# Fitting a minibinder to cyclic pyranopterin monophosphate synthase

How does a small helical protein grip a surface where charged, polar and greasy groups lie side by side? Burying greasy groups pays, but every polar group stripped of water needs a new partner. That is the problem at this site on bacterial cyclic pyranopterin monophosphate synthase. All structures and binding effects here are inferred by computation, not observed.

The target: MSNKLTHLDNQGHAHMVDVSDKDMTKRTARAQAIIEMKADTLVKIIEGGLPKGDVLATARIAGIQAAKKTSDLIPLCHPLMLTKVSVDITVLSETQIQVLCSCSLKGKTGVEMEALTGASVAALTLYDMCKAVDKGMVIKNVSLLEKQGGKSGDWLATEYKTD

The starting 91-residue binder: GKKFFSIDEIRQLARNLSYQMRAVVKSAKKKGVDIKKLLEKIDKLIKIFKEAIKIFKKSRNPRINKQFRERAKAYLRILERARKKVKKKEQ

Folding the sequences together gives this model.
């Protein structure tokens, strides 16, 4: 069965998807970025012992701003008026931090790219603020965790499913 | 007691414990802190995280159980390091 490539026209060239006929519905998405680092770096991030101040707050704000500006960064995304953006940063293990970005709107297209972009830029900001102490930090995973709404319906990543 | 916890209940517990841990660690960096009281708070929180690891075993999803146990272990390491630093200040 073929996968429809909605960002390509009949000649295989990139184009923005026409959403003019779609219904205005509630749409949500949550995405993650996982950052690997030295255990000591992770401790310094949590304790606030880094020279550039509260790196978690700065990364959160950067992610929120990036989610709102996704169409400026991802050329074929529609400009969207998000009604909610949040970025949460949590510890996953002794060497890993998770950035979670959640986006919502009532609109004609989903917000998966906005959530992914927000998580990505928050992770990049965390790297930038910590690179003096750990240039070896790695953004390992940027992935969608869940979405709700739209014609394709709800979706959950396997690790995110409830009991 | 309840033998079975939903994944949402486990996520909420993990979030509450993360908040408490960060508050204690931030307090440990403040000057003029009562060292004895701070050690007591850290020791109580360590005990709570150890008990939380037992609770995290009670989800039906083994992958989720492992994920939350690894989170709790990470927070325990941070708390143990904070405890050690605070204990050195007693001298």
């Amino acid at each position: 069965m073929s996968n429809k490539l909605t960002h390509l026209d009949n000649q295989g060239h990139a184009h923005m998807v026409d959403v003019s006929d779609k219904d205005m519905t509630k749409r949500t998405a949550r995405a993650q970025a996982i950052i690997e680092m030295k255990a000591d770096t992770l401790v310094k991030i949590i304790e606030g012992g880094l020279p550039k101040g509260d790196v978690l707050a700065t990364a959160r704000i950067a992610g929120i701003q990036a989610a709102k500006k996704t169409s400026d960064l991802i050329p074929l995304c529609h400009p969207l008026m998000l009604t909610k953006v949040s970025v949460d940063i949590t510890v996953l293990s002794e060497t890993q931090i998770q950035v979670l970005c959640s986006c919502s709107l009532k609109g004609k297209t989903g917000v998966e790219m906005e959530a992914l972009t927000g998580a990505s830029v928050a992770a990049l900001t965390l790297y930038d603020m910590c690179k003096a102490v750990d240039k070896g930090m790695v953004i390992k995973n940027v992935s969608l965790l869940e979405k709700q709404g739209g014609k394709s319906g709800d979706w959950l990543a396997t690790e995110y499913k409830t009991d | 007691g309840k033998k079975f916890f939903s994944i949402d209940e486990i996520r909420q517990l993990a979030r509450n414990l993360s908040y408490q841990m960060r508050a204690v660690v931030k307090s440990a960096k403040k000057k003029g802190v009562d060292i004895k009281k701070l050690l007591e708070k850290i020791d109580k929180l360590i005990k709570i995280f150890k008990e939380a690891i037992k609770i995290f075993k009670k989800s039906r999803n083994p992958r989720i159980n492992k994920q939350f146990r690894e989170r709790a272990k990470a927070y325990l390491r941070i708390l143990e390091r904070a405890r050690k630093k605070v204990k050195k200040k007693e001298q």

Mutations are always in the binder, and each trial is compared with the parent sequence, the best design so far.

## 1. Arg11Met

Arg11, in the binder's first helix, has no assignable partner because the starting design docks in no reliable way. Does Arg11Met enhance binding?

Yes, it is predicted to, and the variant becomes the parent sequence. Met11 rests against target Leu100, so trading a charge for a hydrophobic side chain probably provides a foothold.

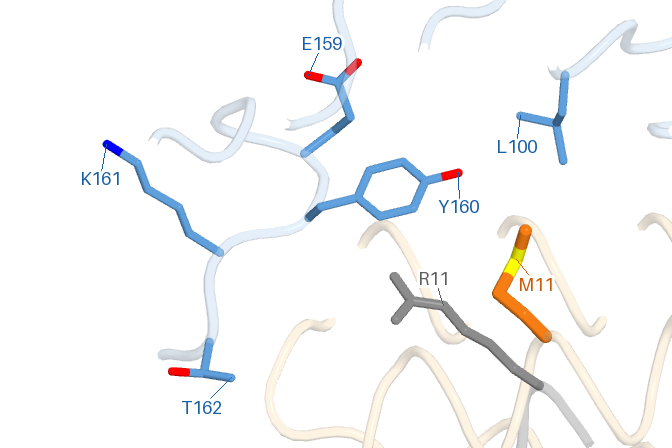
Arg11Met, with the old side chain gray, the new one orange, and target Leu100 and Glu159 to Thr162 blue. These views use one predicted model apiece and draw its polar contacts as dashes; a bond that most other predictions lack is treated as absent in the text.

## 2. Pro62Glu + Lys85Ala

In helix 3, Pro62 has no lasting target contact, while Lys85 forms a salt bridge with target Glu47. Is Pro62Glu + Lys85Ala likely to gain or lose affinity?

Neither: predicted affinity holds, and the parent sequence stays. Glu62 grazes target Asp163, and Ala85 loses contact. The bridge may be worth little, or the two changes may offset each other.

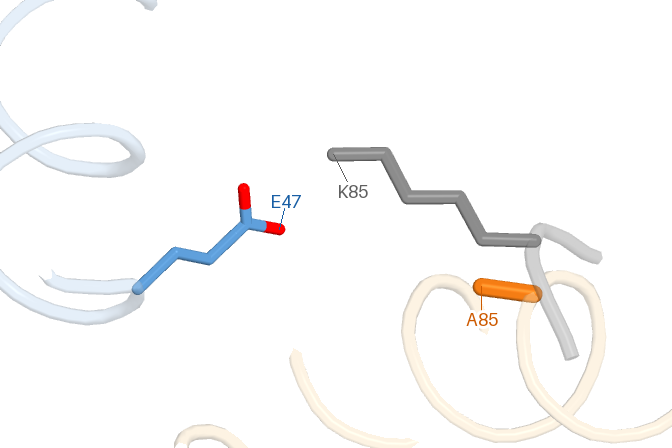
Lys85Ala beside target Glu47.

## 3. Ile64Thr

Ile64, in helix 3, lies against target Tyr160. What is the net effect of Ile64Thr?

A net loss in predicted binding, so it is dropped. The binder no longer settles into a clear position, perhaps because the smaller, polar threonine covers the aromatic ring poorly.

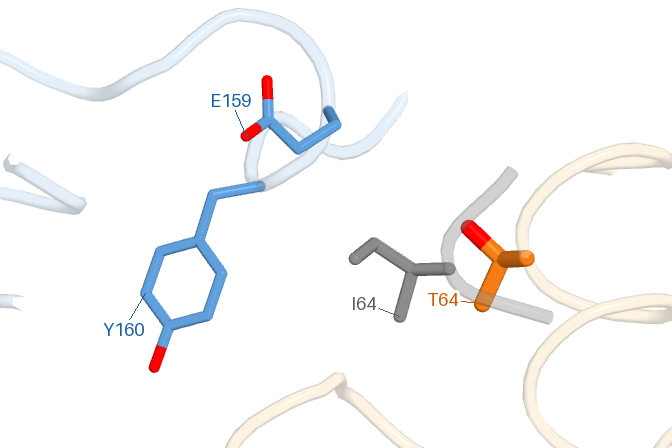
Ile64Thr with target Glu159 and Tyr160.

## 4. Ile64Ala + Arg81Phe

Ile64 touches target Tyr160, and farther along helix 3, Arg81 pairs with target Asp40. What's the likely effect of Ile64Ala + Arg81Phe?

A loss in binding is expected, and both are discarded. Docking is again uncertain. Shortening Ile64 is a plausible cause, given trial 3, but losing the salt bridge could also contribute.

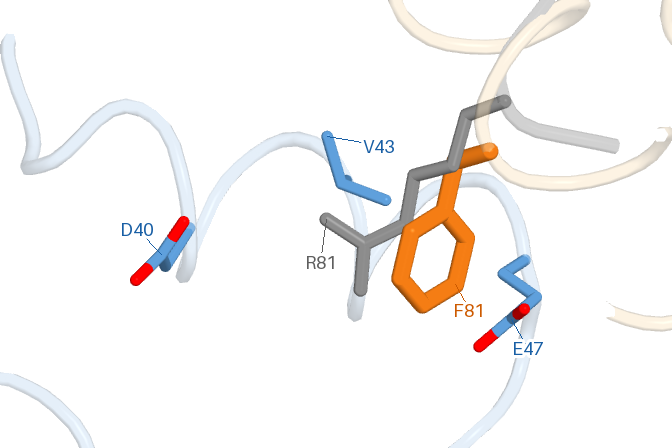
Arg81Phe with target Asp40, Val43 and Glu47.

## 5. Ile7Asn

Ile7, in helix 1, also leans on target Tyr160. Does Ile7Asn enhance binding?

No, modelled binding is essentially unaltered, and Ile7 stays. Asn7 still touches Tyr160 and hydrogen-bonds to its backbone, while binder Arg63 loses its bond to the backbone of target Thr158. Gain and loss may cancel.

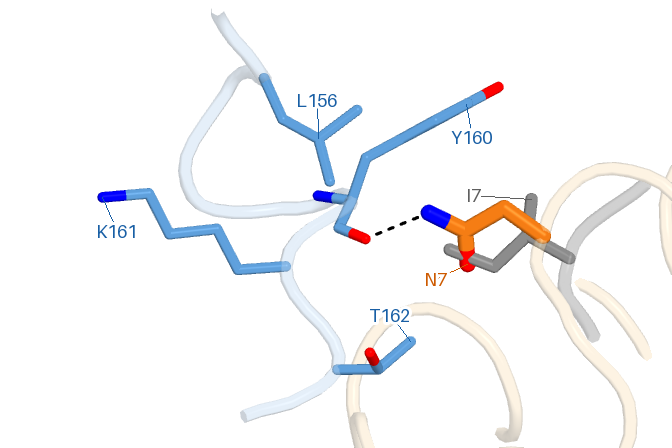
Ile7Asn with target Leu156 and Tyr160 to Thr162.

## 6. Arg63Gly

Arg63, in helix 3, bonds to the backbone of target Thr158 and lies against that residue and Glu159. Is Arg63Gly likely to gain or lose affinity?

Affinity is predicted to hold, leaving the parent sequence unchanged. Gly63 gives up those contacts, but binder Arg71 gains a backbone-to-backbone hydrogen bond with target Leu92, which may compensate.

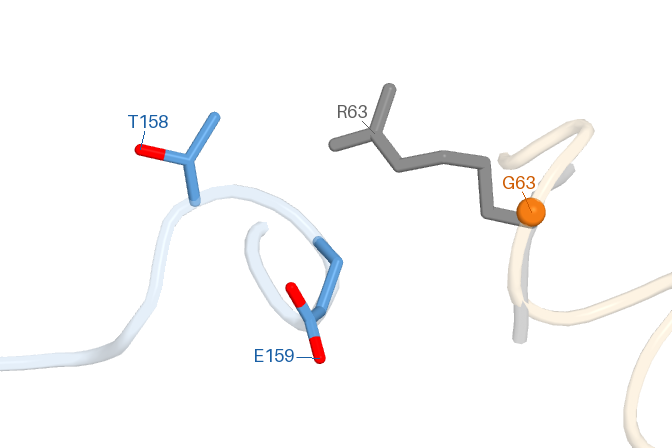
Arg63Gly beside target Thr158 and Glu159.

## 7. Asn61Asp + Arg63Val

Asn61, in a binder loop, bonds to the backbone of target Lys161, and Arg63 meets target Thr158 and Glu159. What is the net effect of Asn61Asp + Arg63Val?

A computed net loss in binding, so neither is kept. No dependable arrangement emerges. Aspartate cannot donate a hydrogen bond as asparagine's amide does, and valine suits helices poorly, so either could be responsible.

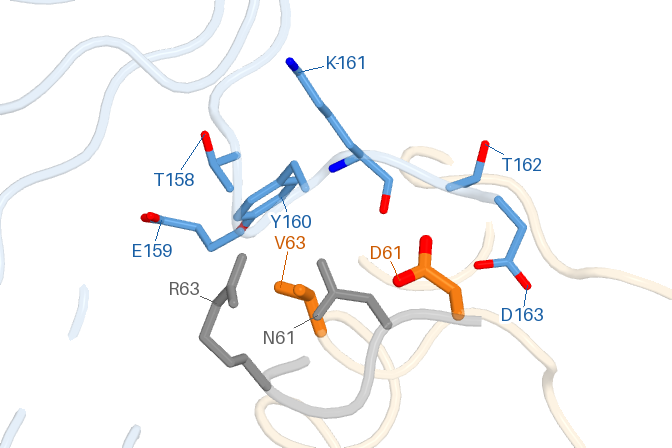
Asn61Asp + Arg63Val with target Thr158 to Asp163.

## 8. Ala74Asp

Ala74, in helix 3, nestles against target Ser93 and Glu94. What's the likely effect of Ala74Asp?

A large loss in predicted binding, so alanine stays. The variant cannot be placed reliably. Aspartate probably crowds a tight spot while bringing negative charge up to Glu94.

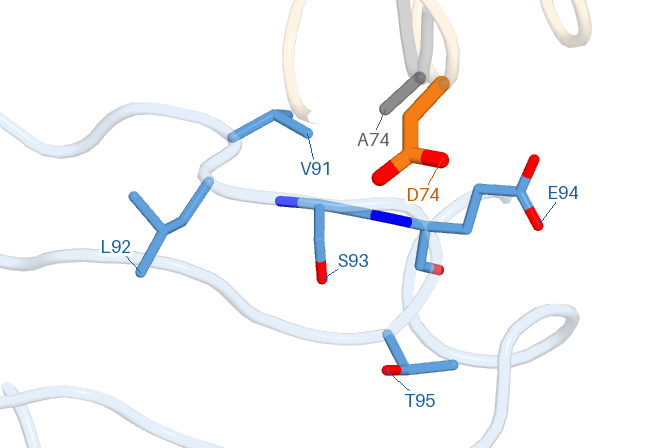
Ala74Asp overlaid on the parent sequence's pose, with target Val91 to Thr95.

## 9. Ser18Asn

Ser18, in helix 1, makes no consistent contact with the target. Does Ser18Asn enhance binding?

Yes, predicted binding improves greatly, giving a new parent sequence. Asn18 hydrogen-bonds to the backbones of target Ile89 and Val91 and touches Thr90, although binder Arg63 loses its bond to target Thr158. Asparagine reaches farther than serine, and its amide offers both a donor and an acceptor, which probably suits this strand's backbone.

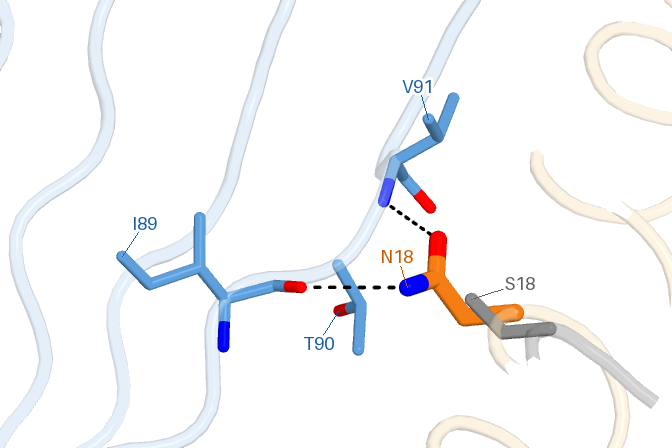
Ser18Asn with target Ile89, Thr90 and Val91.

## 10. Ile7Asn + Tyr75Gln

Ile7 now touches target Glu146, Leu156 and Tyr160. Binder Tyr75, in helix 3, lies against target Val91 and bonds to its backbone. Is Ile7Asn + Tyr75Gln likely to gain or lose affinity?

It is predicted to gain, and both mutations carry forward. Asn7 bonds to the Tyr160 backbone, and Gln75 preserves both Val91 interactions. Binder Arg22 gains a bond to the backbone of target Ile89, and binder Arg71 meets target Thr90. Meanwhile, binder Asp8, Met11 and Met21 part from target Arg30, Leu100 and Ile46, respectively.

The slimmer glutamine may let the binder sit closer to the strand. Ile7Asn was neutral alone, but in an earlier parent sequence, so the credit cannot be divided.

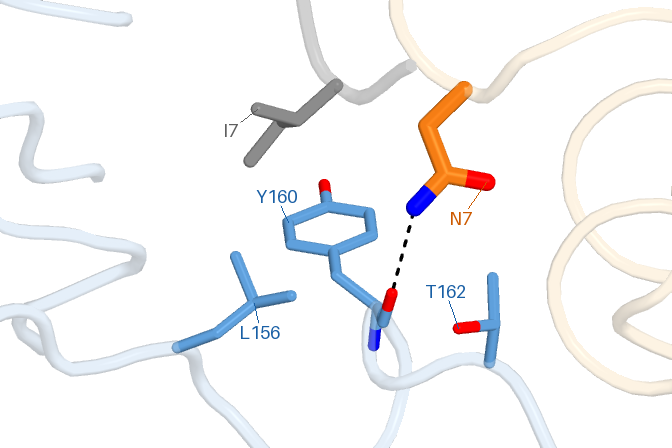
Ile7Asn with target Leu156, Tyr160 and Thr162, the old binder overlaid on the new pose.

## 11. Lys29His

Lys29, in helix 1, rests against target Glu47. What is the net effect of Lys29His?

No net effect on binding is predicted, and lysine stays. His29 keeps the contact, and binder Arg22 picks up target Leu56. Touching Glu47 from here apparently does not require a full positive charge.

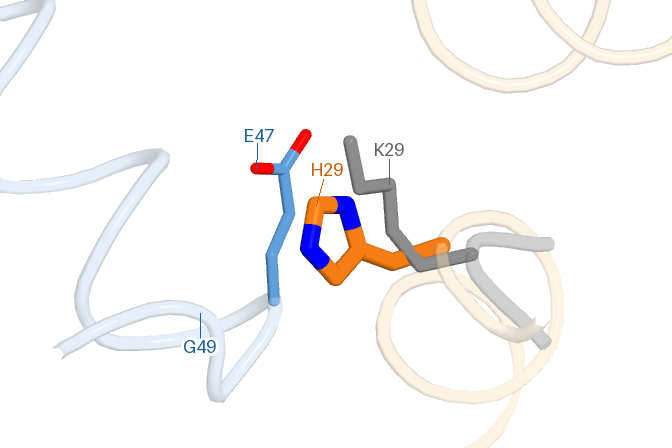
Lys29His with target Glu47 and Gly49.

## 12. Ala74Thr

Ala74 now touches only target Ser93. What's the likely effect of Ala74Thr?

A loss in modelled binding, so it is set aside. Thr74 reaches target Ser93 and Glu94, but binder Arg71 leaves target Thr90, and binder Arg22 trades target Ile46 for Leu56. Binder Asp8 regains its bridge to target Arg30 while nearing the like-charged Glu146. Together with the aspartate result, this suggests there is little room at position 74.

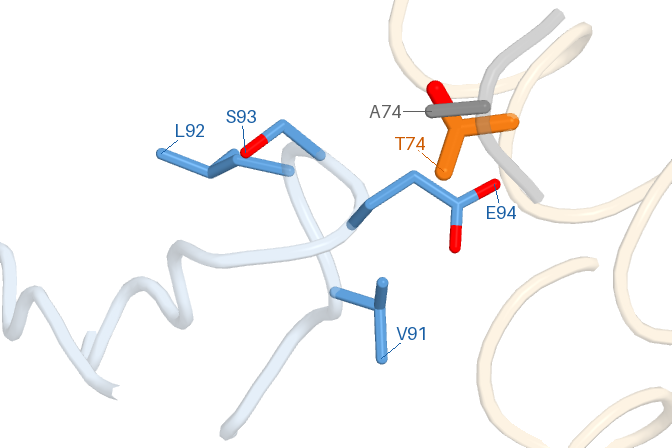
Ala74Thr with target Val91 to Glu94.

## 13. Gln75His

Gln75 sits against target Val91 and bonds to its backbone. Does Gln75His enhance binding?

No, it sharply reduces predicted binding, and glutamine stays. His75 touches Val91 without the hydrogen bond. Binder Asn18 loses its own bond to Val91, binder Met21 loses contact there, and binder Arg71 leaves target Thr90 to bond with Gln98. The shorter, stiffer histidine seems to unsettle the network along the strand.

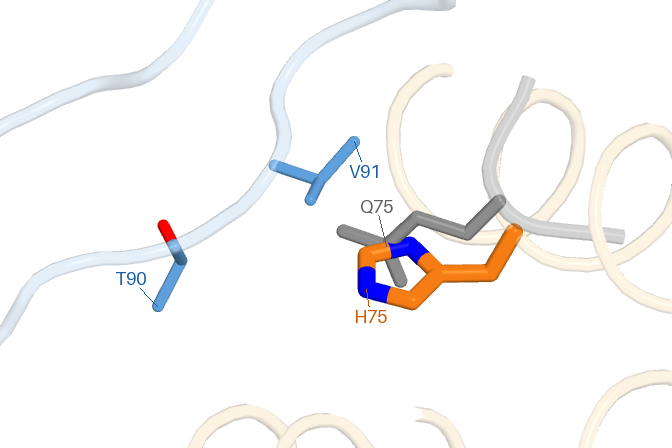
Gln75His beside target Thr90 and Val91.

## 14. Lys29His + Leu45Ala

Lys29 touches target Glu47, while binder Leu45, in helix 2, has no persistent target contact. Is Lys29His + Leu45Ala likely to gain or lose affinity?

It is expected to lose a great deal, and is dropped. The binder shifts: His29 bonds to the backbones of target Ile45 and Gly53 and touches Gly48, Gly53 and Asp54, while binder Ala45 stays out of contact. Binder Arg81 and Lys85 settle against target Val43 and Glu47, but binder Arg15 loses target Asp88, and binder Asn18 its bond to target Ile89.

Since Lys29His alone was neutral, suspicion falls on Leu45Ala, alone or in combination. The leucine may brace the binder's core.

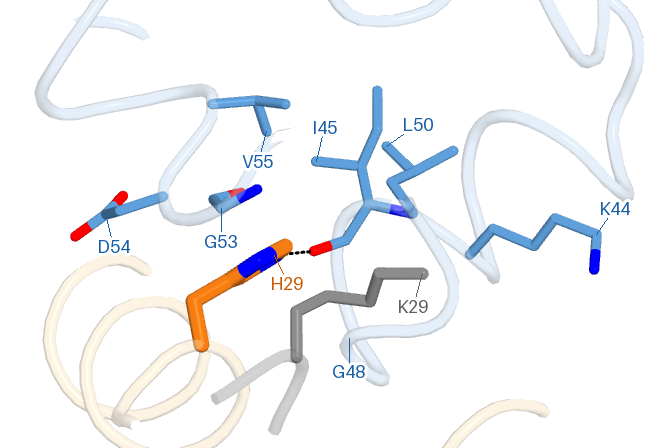
Lys29His with target residues including Ile45, Gly48, Gly53 and Asp54, the old binder overlaid on the new pose.

## 15. Met11Arg

Met11 now lies against target Arg30. What is the net effect of Met11Arg, which reverses trial 1?

No net effect on binding is computed, and methionine stays. Arg11 touches target Tyr160 but approaches the like-charged Arg30. Binder Arg15, Arg63 and Ile64 lose packing against target Asp88, Glu159 and Tyr160, respectively. These contacts do not explain the tolerance; perhaps the hydrogen bonds acquired since trial 1 now hold the binder in place.

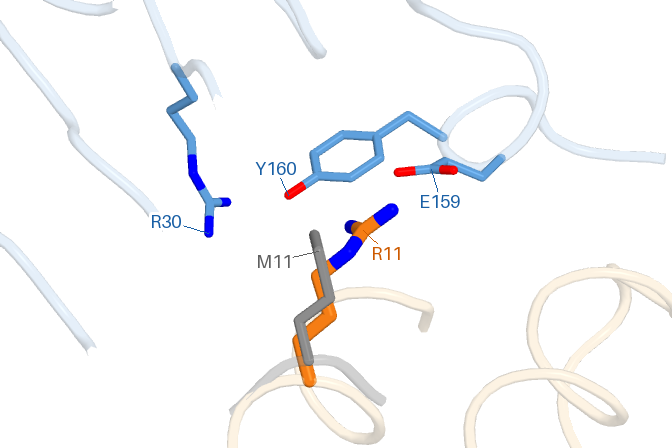
Met11Arg with target Arg30, Glu159 and Tyr160.

## 16. Lys26Ala

Lys26, in helix 1, forms a salt bridge with target Asp54. What's the likely effect of Lys26Ala?

No real change in predicted binding, so the parent sequence stands. Ala26 only brushes target Ile46 and Glu47. The bridge may add little, as is common when water competes for both charges.

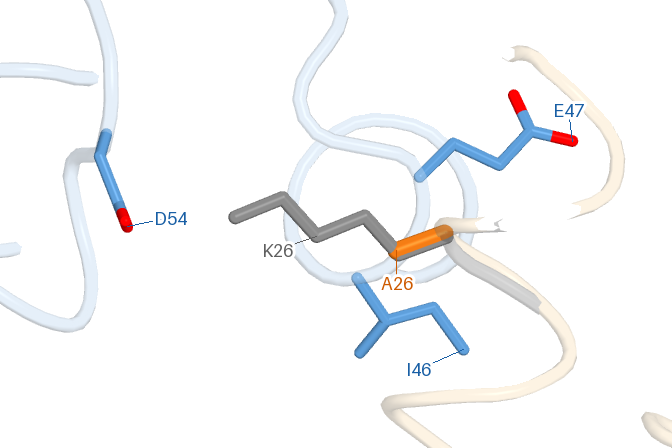
Lys26Ala with target Ile46, Glu47 and Asp54.

## 17. Lys26Glu

Starting again from Lys26 paired with target Asp54, does Lys26Glu enhance binding?

No, predicted binding falls steeply, and lysine stays. The binder has no well-defined placement. Because alanine was tolerated, repulsion from target Asp54 and Glu47 is a likelier cause than the missing bridge.

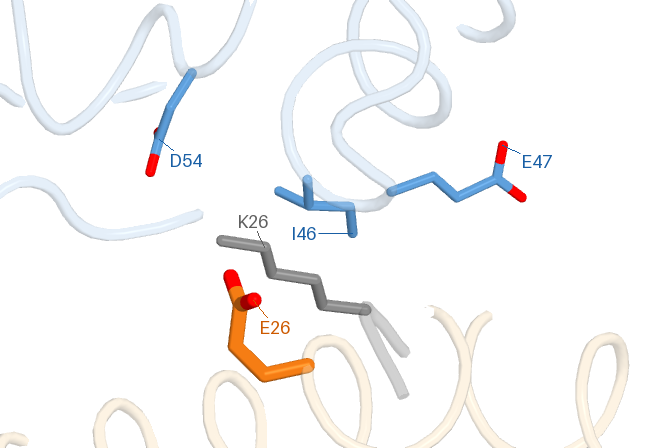
Lys26Glu overlaid on the parent sequence's pose, with target Ile46, Glu47 and Asp54.

## What this target wants

The best design comes from trial 10. It carries Ile7Asn + Arg11Met + Ser18Asn + Tyr75Gln, has a confidently modelled interface, and is predicted to bind far better than the start.

Its sequence: GKKFFSNDEIMQLARNLNYQMRAVVKSAKKKGVDIKKLLEKIDKLIKIFKEAIKIFKKSRNPRINKQFRERAKAQLRILERARKKVKKKEQ

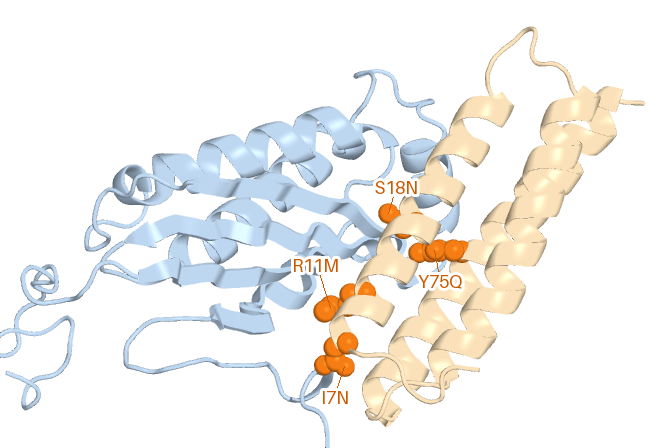
The final complex, with the target pale blue, the binder pale orange, and side chains that differ from the start as orange spheres.

Above all, the predictions favor hydrogen bonds to the target's strand backbone at Ile89 and Val91, made by the amides of binder Asn18 and Gln75 and supported by Arg22. Around target Tyr160, they favor hydrophobic Ile64 on the binder, accompanied by Asn7 and Asn61, which bond to target backbone. Binder Met11 helps early but later appears replaceable.

Positive binder side chains face target Glu47, Asp54, Asp88 and Glu94, though a single salt bridge can be dispensable. On the binder, the predictions favor keeping position 74 as small as alanine and retaining Leu45, while avoiding histidine at 75 and negative charge at 26 or 74.